The surface this antibody Fv covers on its target, a DUF6968 domain-containing protein from Myxococcia, takes in an arginine-bearing strand, a loop of mixed charged and hydrophobic residues, and the end of a helix. All structures and outcomes here are computed predictions rather than measurements.

Target sequence: MKGAIASVEIFVAEAGTTEGQRRRLTLTVTAPDRADDGGGWMCRVALADLHRPTAVTGLDSVSALGAAIAQARAWLDALDAQGATLFRDRKGESRFQLE

Starting Fv: VH: QVQLPESGPRLVKPSETLSLTCSVSGESINKIFTWWTWIRQHPGKGLEWIGNIDPSGNADYSPSLKTRLTISIDTSKNQFYLRLNSATAADTAVYYCARQLLGITEDDENFRTFDVWGQGTTVTVSS VL: DIVMTQSPLSLPVTPGEPASISCRSSQSLVDPDGNSYLDWYLQKPGQSPQLLIYLVSNRFSGVPDRFSGSGSGTYFTLKISRVEAEDVGVYYCMQSFAESDTFGQGTKVEIK

Modelled complex:
């Protein structure tokens, strides 16, 4: 995603799947920018290719960035609630947690 | 076997709301890496993607229909829904529900594909 | 939206001979890894669409090897090496690169 200020690859295993079936998802966050017509600030976050770039807003640039991270956390929590396991690497040797 | 029967009224009057239900059978609609999708086909024309919804309730809509369109999901009933407000004759079409999966190749590349389709239901918008 | 343009829109064929359908996108469908997000679907008469090819060239399960896909970027081709009577129907390319998926107009393949 163009304009990204942070990015990480996350490898996801479904509950009950073999160890070789890990999907690579890429979490990206862009720099906050002024919202065009709503006032305040906008930030885009994606978890490609599961979640396309999504705009979140805040009253200031820090709040918009915080909202973007909160959105990312919600997406990862939903995967966890569905029984998925998140890894930092394709082989599943290191668990991934946001924070 | 996963099946996606569509149901709803076959005749809708202009200005009224077109409402359809897709009943997912053979698996839980609460399926990871999945979008539940509406696609339509106007008489004698090609396929048009309308929008989708994931099990968490996050929906995406075609820009051309976005202002009139709502897609919703009820995981307890294993169903997802289409509402298209202010129907016109231009909304006359066969409406399909389809399952879109996020798959991976042997080279670990993601792809999205519509691997299961409903049989389609014809909706006519006419006075 | 990414516009998908198919050619030809109507393709009469003789059984046993090859057929070729092209698809052009208004933007590149290539991701950073070099993959193009382009699928092919077939809708046989009276049936719902069915997947043939995903990611340009991968045949879906059960699809005969007479079907092949190629291309990259903005130009893609579906080929049928030897057309059979069961291959009649409307073929659609589809992109899943952008936020909303879009289909080509369709190519109607029929026996002449």
């Amino acid at each position: 995603m163009k304009g990204a200020i942070a990015s990480v690859e996350i490898f996801v295993a479904e509950a009950g799947t073999t160890e070789g079936q890990r999907r690579r998802l890429t979490l990206t966050v862009t720099a906050p920018d002024r919202a065009d017509d709503g006032g305040g600030w906008m930030c885009r976050v994606a978890l490609a290719d599961l979640h396309r770039p999504t705009a979140v807003t805040g009253l200031d640039s820090v709040s918009a960035l915080g909202a973007a991270i909160a959105q990312a956390r919600a997406w990862l929590d939903a995967l966890d609630a569905q029984g998925a396991t998140l890894f930092r690497d394709r082989k599943g040797e290191s668990r991934f947690q946001l924070e | 076997q996963v099946q996606l029967p569509e149901s709803g009224p076959r005749l809708v009057k202009p200005s009224e709301t077109l409402s359809l239900t897709c009943s997912v059978s053979g698996e839980s609609i609460n399926k990871i890496f999945t979008w539940w999708t509406w696609i339509r086909q106007h008489p004698g024309k090609g396929l048009e993607w309308i929008g989708n919804i994931d099990p968490s309730g996050n929906a995406d809509y075609s820009p051309s229909l976005k202002t009139r369109l709502t897609i919703s999901i009820d995981t307890s009933k294993n169903q997802f829904y289409l509402r298209l407000n202010s129907a016109t004759a231009a909304d006359t079409a066969v409406y399909y529900c389809a399952r879109q999966l996020l798959g991976i190749t042997e080279d670990d590349e993601n792809f999205r594909t519509f691997d299961v389709w409903g049989q389609g239901t014809t909706v006519t918008v006419s006075s | 939206d990414i516009v998908m343009t198919q050619s030809p829109l109507s393709l009469p064929v003789t059984p046993g001979e090859p057929a070729s359908i092209s698809c052009r996108s208004s933007q590149s469908l290539v991701d950073p890894d070099g993959n193009s997000y382009l699928d092919w679907y077939l809708q046989k008469p009276g049936q719902s669409p069915q997947l043939l090819i995903y990611l340009v060239s991968n045949r879906f399960s059960g699809v005969p090897d007479r079907f092949s896909g190629s291309g990259s970027g903005t130009y893609f081709t579906l080929k049928i090496s030897r057309v059979e009577a069961e291959d009649v129907g409307v073929y659609y390319c589809m992109q899943s690169f952008a936020e909303s998926d879009t289909f080509g107009q369709g190519t109607k393949v029929e026996i002449k």

Numbering runs sequentially along each chain, not by an antibody scheme. Binder residues are marked VH or VL; unmarked residues are the target's. Each trial modifies the baseline, the best design so far.

## Trial 1

Does swapping VH Ile104 to Asn, VH Arg112 to Lys and VL Ser96 to Tyr compromise binding? Yes, predicted binding suffers badly. In the baseline, VH Ile104 rests against Gln21 and Arg23, VH Arg112 hydrogen-bonds to the Asp49 backbone, and VL Ser96 grazes Arg52. The variant cannot be placed reliably, so its contacts offer no explanation.

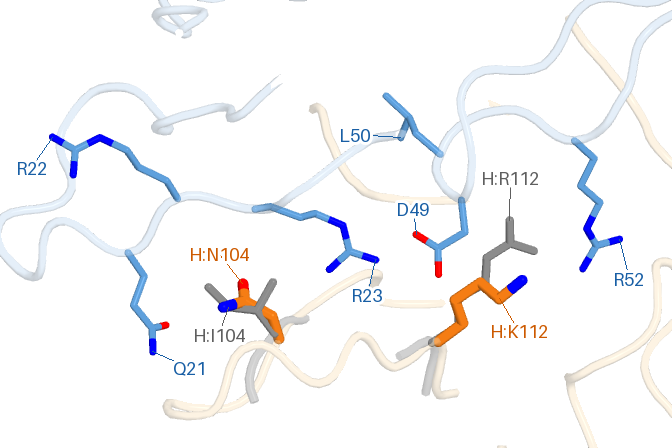
VH Arg112 to Lys and VH Ile104 to Asn near Arg23, Asp49 and Arg52, with old side chains gray, new ones orange and target residues blue. In every panel, a dashed line is a polar contact in that particular model; the text follows the consensus of the predictions, so the two can differ.

## Trial 2

Is VH Phe33 to Ile, with VH Asp60 to Ser and VH Gly103 to Leu, an upgrade? No, it is a large predicted downgrade, with no dependable pose. VH Phe33 had contacted Val12, Glu14, Arg23 and Leu50, while the other two touched little or nothing. Losing the broad ring is a plausible cause, though not an isolated one.

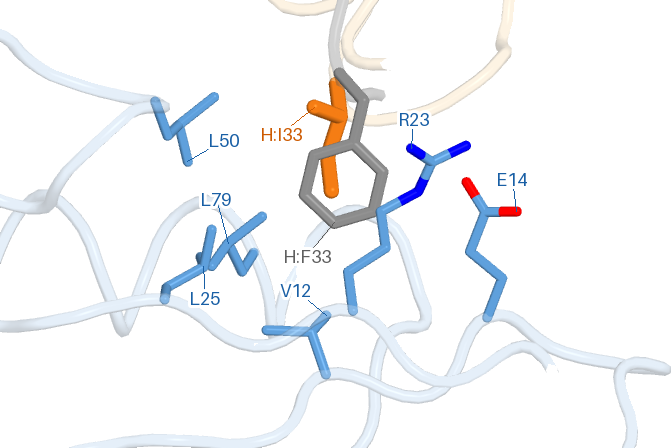
VH Phe33 to Ile among Val12, Glu14, Arg23 and Leu50.

## Trial 3

How do VH Trp35 to Phe, VH Ile104 to Glu and VH Glu109 to Pro affect complex formation? It is predicted to be disfavoured. VH Phe35 still meets Leu50, and VH Glu104 gains a salt bridge to Arg23. However, the bridges from VH Glu109 to Arg24 and VH Asp108 to Arg90 disappear, perhaps outweighing that gain.

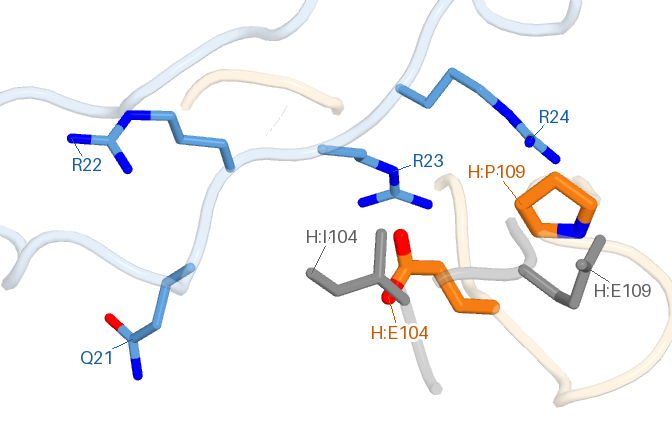
VH Ile104 to Glu and VH Glu109 to Pro beside Arg23 and Arg24.

## Trial 4

Are VH Asp108 to Tyr, VH Arg112 to Tyr and VL Ser96 to Asn likely to make the binder stickier? No, it is expected to be less sticky. VH Tyr112 keeps the Asp49 backbone bond, and VL Asn96 adds a backbone hydrogen bond to Arg52. VH Tyr108 touches Arg90 but cannot pair with its charge, which may contribute.

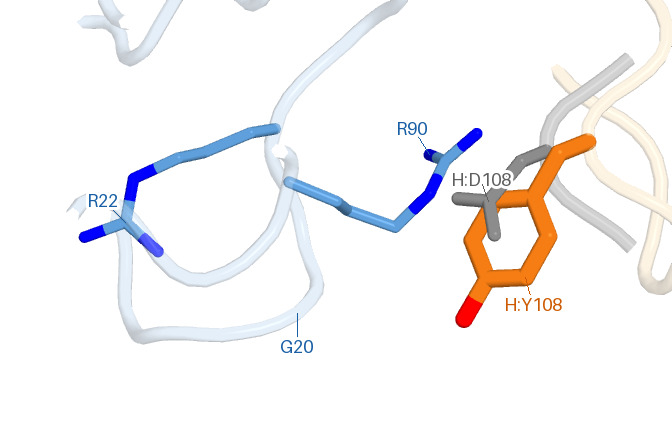
VH Asp108 to Tyr near Arg22 and Arg90.

## Trial 5

What follows from VH Ile32 to Phe, VH Phe33 to Arg and VL Glu99 to Gly? Sharply reduced predicted binding, and no trustworthy pose. VH Ile32 had nestled against Glu14, Leu79 and Gln82, and the VL Glu99 backbone had bonded to Arg52. Adding bulk and charge at the partly hydrophobic patch under VH may spoil the fit.

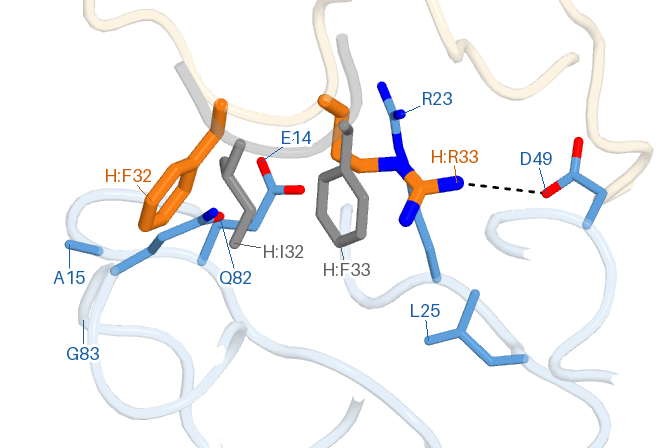
VH Phe33 to Arg and VH Ile32 to Phe near Glu14, Arg23 and Gln82.

## Trial 6

Do VH Ile32 to Val, VH Ile104 to Ala and VH Asp108 to Ala compromise binding? Yes, severely in the prediction, and the variant's placement is uncertain. All three shorten side chains that touched the target, at Leu79, Arg23 and Arg90 among others, but their individual costs cannot be separated.

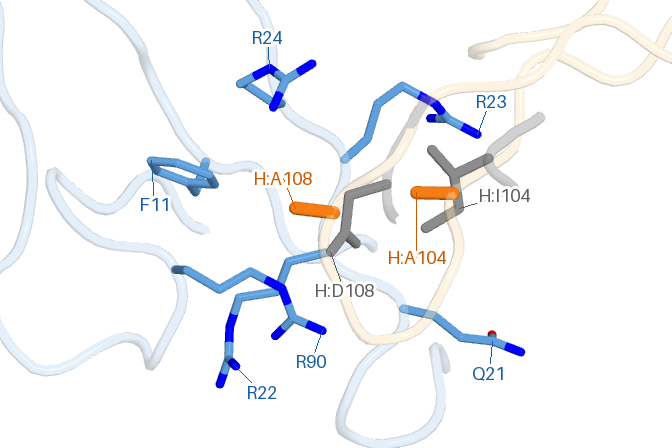
VH Asp108 to Ala and VH Ile104 to Ala near Gln21, Arg23 and Arg90.

## Trial 7

Do VH Leu102 to Ile, VH Asp108 to Gly and VH Glu109 to Ser upgrade the baseline? No, they are a computed downgrade. VH Ile102 loses touch with Leu50, the salt bridges to Arg90 and Arg24 go, and the binder shifts. VH Asn30 also gives up its hydrogen bond to Gln82.

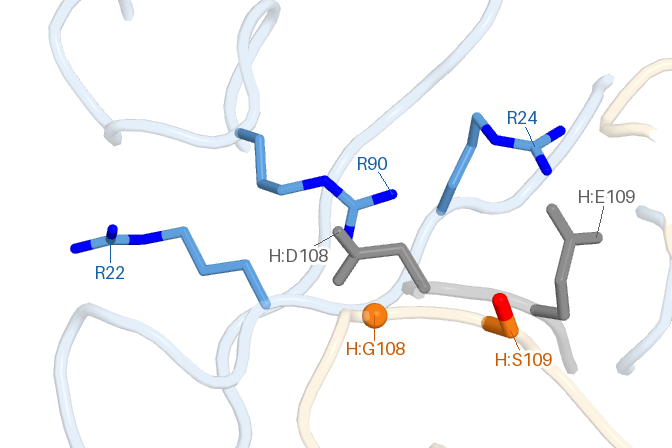
VH Asp108 to Gly and VH Glu109 to Ser near Arg24 and Arg90.

## Trial 8

What does VH Leu102 to Ile alone do to complex formation? It is predicted to disfavour it. The backbone bond to Arg23 and contact with Asp49 survive, but contact with Leu50 does not, and VH Glu109 and VH Asn110 lose their bonds to Arg24. Isoleucine branches closer to the backbone than leucine, a shape that seems to fit less well here.

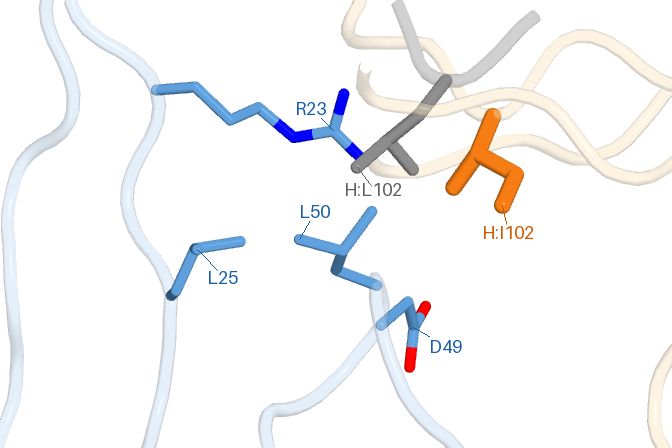
VH Leu102 to Ile beside Arg23, Asp49 and Leu50.

## Trial 9

Are VH Arg112 to Trp, VL Pro32 to Leu and VL Tyr37 to Lys likely to make the binder stickier? Yes, it is predicted to be stickier, and all three enter the baseline.

VH Trp112 keeps the Asp49 backbone bond, lies against Asp49 and Leu50, and removes a positive charge beside Arg52. VL Lys37 turns a hydrogen bond with Asp49 into a salt bridge, and VL Leu32 reaches Met1. Better charge matching and added packing probably outweigh the loss of VH Glu109's bridge to Arg24, though no single swap can take the credit.

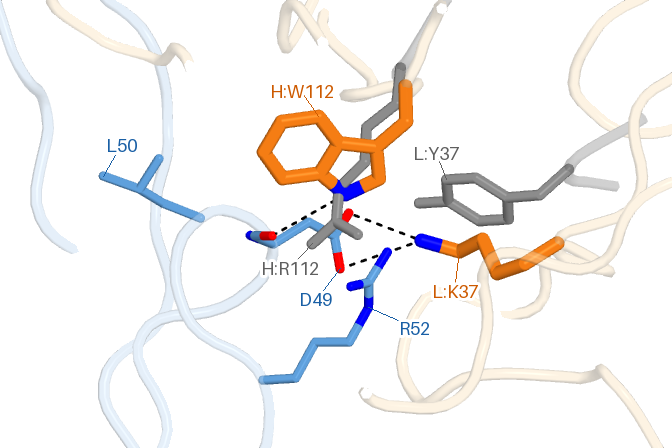
VH Arg112 to Trp and VL Tyr37 to Lys around Asp49, Leu50 and Arg52.

## Trial 10

What is the consequence of VH Phe33 to Lys, VL Ser96 to Lys and VL Phe97 to Tyr? Much weaker modelled binding, without a reliable pose. One lysine replaces the ring lying on Val12 and Leu50 beside Arg23, and the other replaces a serine bonded to Arg52. Lost packing and charge repulsion are both possible causes.

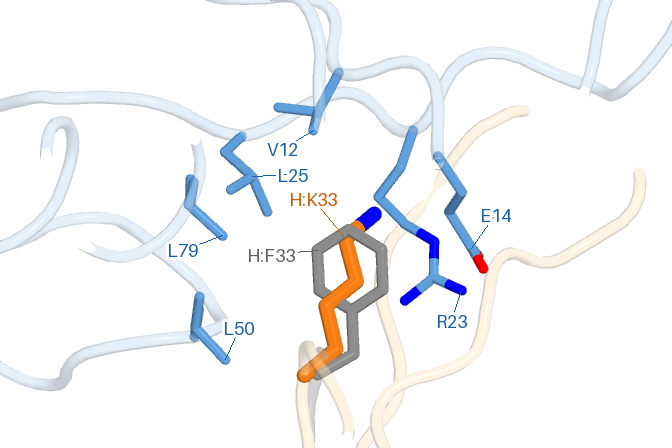
VH Phe33 to Lys, overlaid on the earlier design's pose, near Val12, Arg23 and Leu50.

## Trial 11

Do VH Lys31 to Gln, VH Ile32 to Val and VH Asn110 to Val compromise binding? Yes, predicted binding falls steeply, and no convincing pose emerges. VH Lys31 only brushed Gln82, but VH Asn110 hydrogen-bonded to the Arg24 backbone, which a valine side chain cannot do. Shortening VH Ile32 may also loosen contact with Leu79.

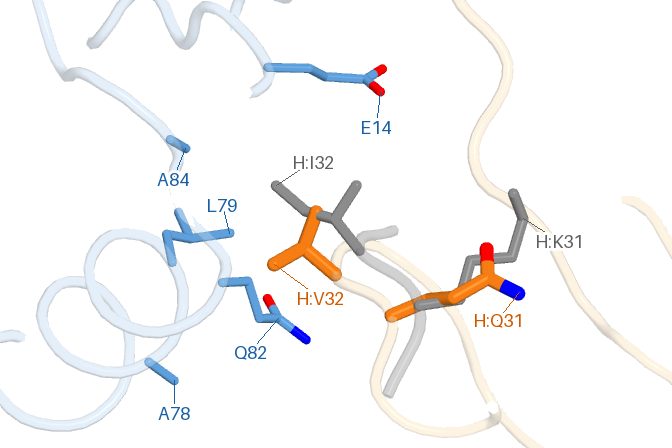
VH Ile32 to Val and VH Lys31 to Gln, overlaid on the earlier design's pose, near Leu79 and Gln82.

## Trial 12

Is VL Ala98 to Leu an upgrade? Yes, it is a predicted upgrade and joins the baseline. Both residues hydrogen-bond to Arg52 through their backbone. Leucine offers more hydrophobic surface, but the unchanged contacts do not explain the gain.

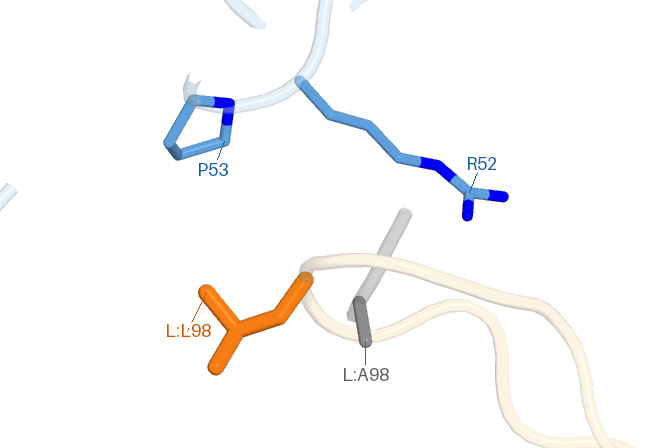
VL Ala98 to Leu beside Arg52 and Pro53.

## Trial 13

How do VH Ile104 to Leu, VL Asp33 to Phe and VL Lys37 to Tyr affect complex formation? It is predicted to be strongly disfavoured. VL Phe33 meets Thr26 and removes a negative charge near Asp49. Yet the Asp49 salt bridge reverts to a hydrogen bond, VH Leu104 scarcely reaches Arg23, and VH contacts with Gln82 vanish. Any of these losses could matter.

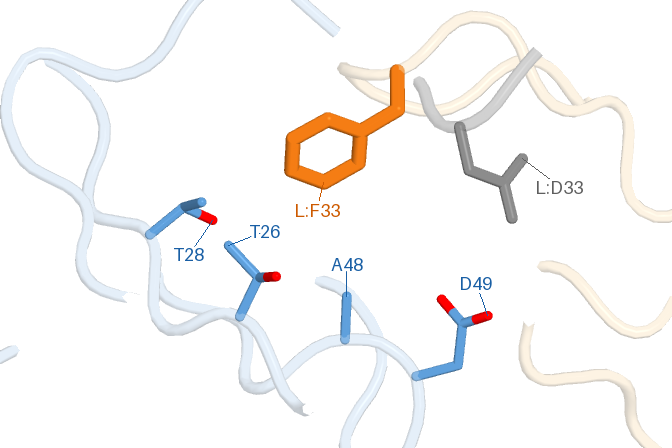
VL Asp33 to Phe near Thr26 and Asp49.

## Trial 14

Is VH Asn58 to Asp likely to make the binder stickier? No, predicted binding is about the same, and the baseline stays. The aspartate hydrogen-bonds to Trp75, which asparagine only skimmed. New bonds to Arg23 appear elsewhere while VL backbone bonds to Arg52 drop out, so gains and losses may cancel.

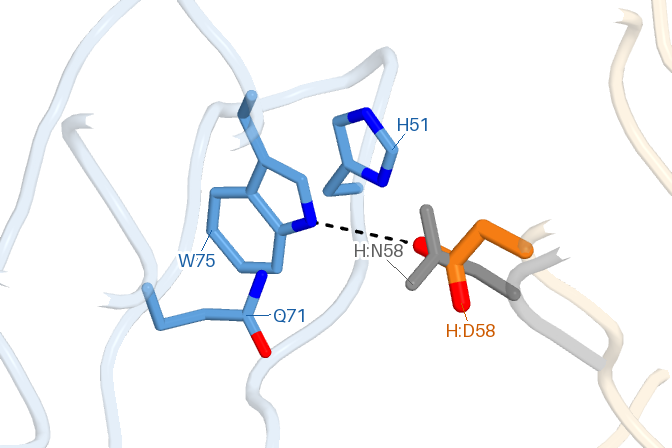
VH Asn58 to Asp near His51 and Trp75.

## Trial 15

What follows from VH Ser56 to Gly, VH Leu102 to Ile and VL Asp101 to Glu? Greatly reduced computed binding. VL Glu101 preserves the Arg52 salt bridge, and VH Gly56 gives up only a faint touch on Ala78. VH Ile102 this time keeps Leu50 but loses Asp49, again suggesting that it struggles to cover both. These modest changes do not explain the size of the drop.

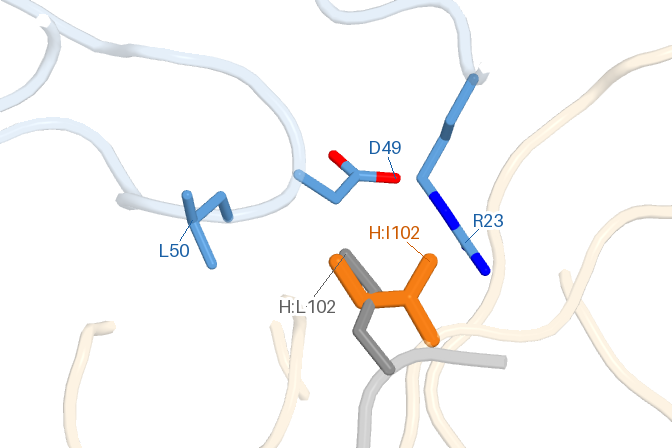
VH Leu102 to Ile among Arg23, Asp49 and Leu50.

## Trial 16

Do VH Leu102 to Tyr, VL Leu98 to Arg and VL Ser100 to Phe compromise binding? Yes, it is predicted to be far weaker, with no credible placement. Tyrosine may crowd the space VH Leu102 filled against Asp49 and Leu50, while VL Arg98 would bring positive charge close to Arg52.

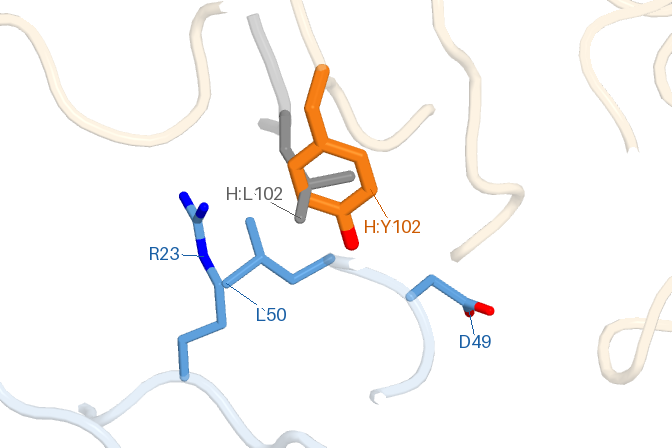
VH Leu102 to Tyr near Arg23, Asp49 and Leu50.

## Trial 17

Are VH Asn58 to Asp, VH Ile104 to Ala and VH Glu109 to Thr an upgrade? Yes, a modelled upgrade, and all three are carried forward. Their own contacts hardly change: VH Asp58 grazes His51 and Trp75, VH Ala104 still meets Arg23, and VH Thr109 has no lasting partner. The benefit may be indirect, since VH Asp108 gains a salt bridge to Arg24 and VH Trp35 settles against His51.

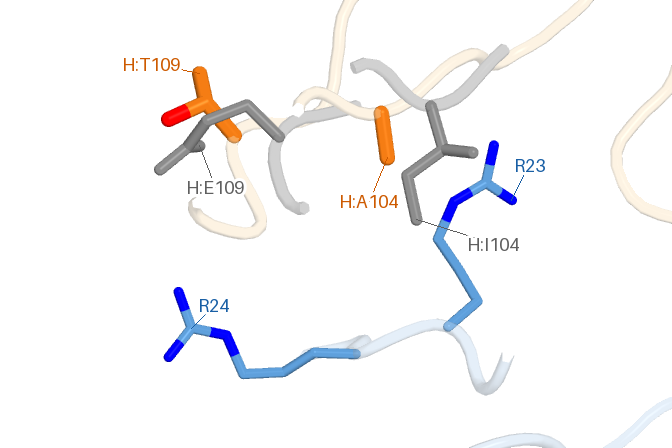
VH Ile104 to Ala and VH Glu109 to Thr beside Arg23 and Arg24.

## Trial 18

What does VL Leu98 to Val do to complex formation? It is predicted to disfavour it strongly. In this baseline the leucine leans on Arg44 and Pro53, whereas valine makes only a backbone bond to Arg52. VH Asp108 also loses its bridge to Arg24. Since alanine too fares worse than leucine, reach appears to matter here.

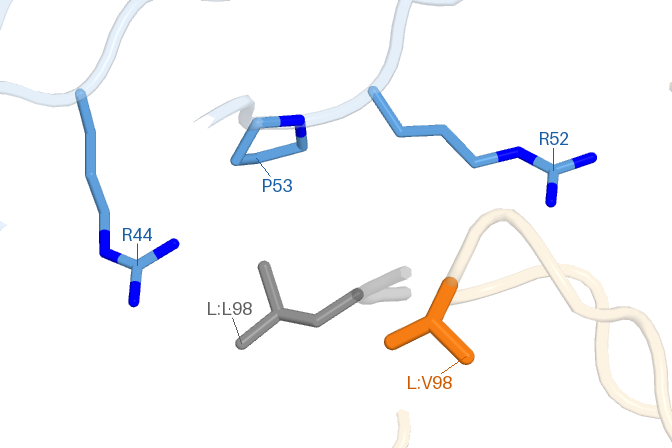
VL Leu98 to Val near Arg44, Arg52 and Pro53.

## The resulting design

The best design comes from trial 17 and is predicted to bind far better than the start. It carries VH Asn58 to Asp, VH Ile104 to Ala, VH Glu109 to Thr, VH Arg112 to Trp, VL Pro32 to Leu, VL Tyr37 to Lys and VL Ala98 to Leu.

Final Fv: VH: QVQLPESGPRLVKPSETLSLTCSVSGESINKIFTWWTWIRQHPGKGLEWIGNIDPSGDADYSPSLKTRLTISIDTSKNQFYLRLNSATAADTAVYYCARQLLGATEDDTNFWTFDVWGQGTTVTVSS VL: DIVMTQSPLSLPVTPGEPASISCRSSQSLVDLDGNSKLDWYLQKPGQSPQLLIYLVSNRFSGVPDRFSGSGSGTYFTLKISRVEAEDVGVYYCMQSFLESDTFGQGTKVEIK

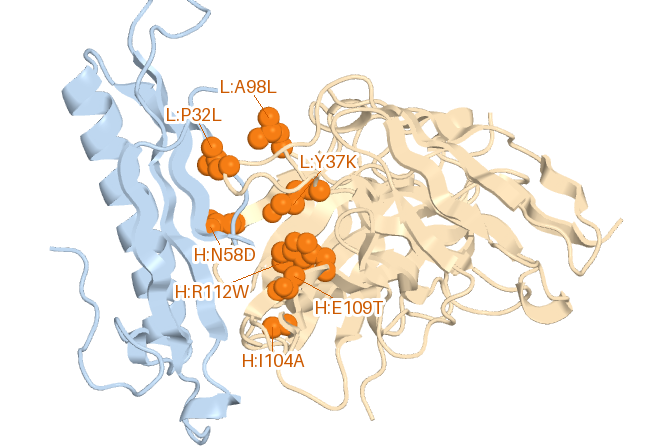
The whole final complex, with the target pale blue, the binder pale orange and side chains that differ from the start as orange spheres.

## What this target wants

The predictions favour well-fitted hydrophobic side chains. Single swaps support leucine at VH 102, against Asp49 and Leu50, and at VL 98, against Arg44 and Pro53. Grouped swaps point less firmly to VH Ile32 by Leu79, VH Phe33 and VH Trp112 on Leu50, and VL Leu32 by Met1.

They also favour matched charges: VL Lys37 with Asp49, VH Asp108 with Arg24 and Arg90, and VH Asp60 and VL Asp101 with Arg52. VH Asn110 supplies a polar link to the Arg24 backbone, while VH 104 can be small and VH 109 uncharged in the final setting.

The predictions argue against isoleucine at VH 102 and valine at VL 98, conservative as both look. More tentatively, they warn against replacing VH Ile32 or VH Phe33, removing the charge of VH Asp108, or adding positive charge beside Arg52.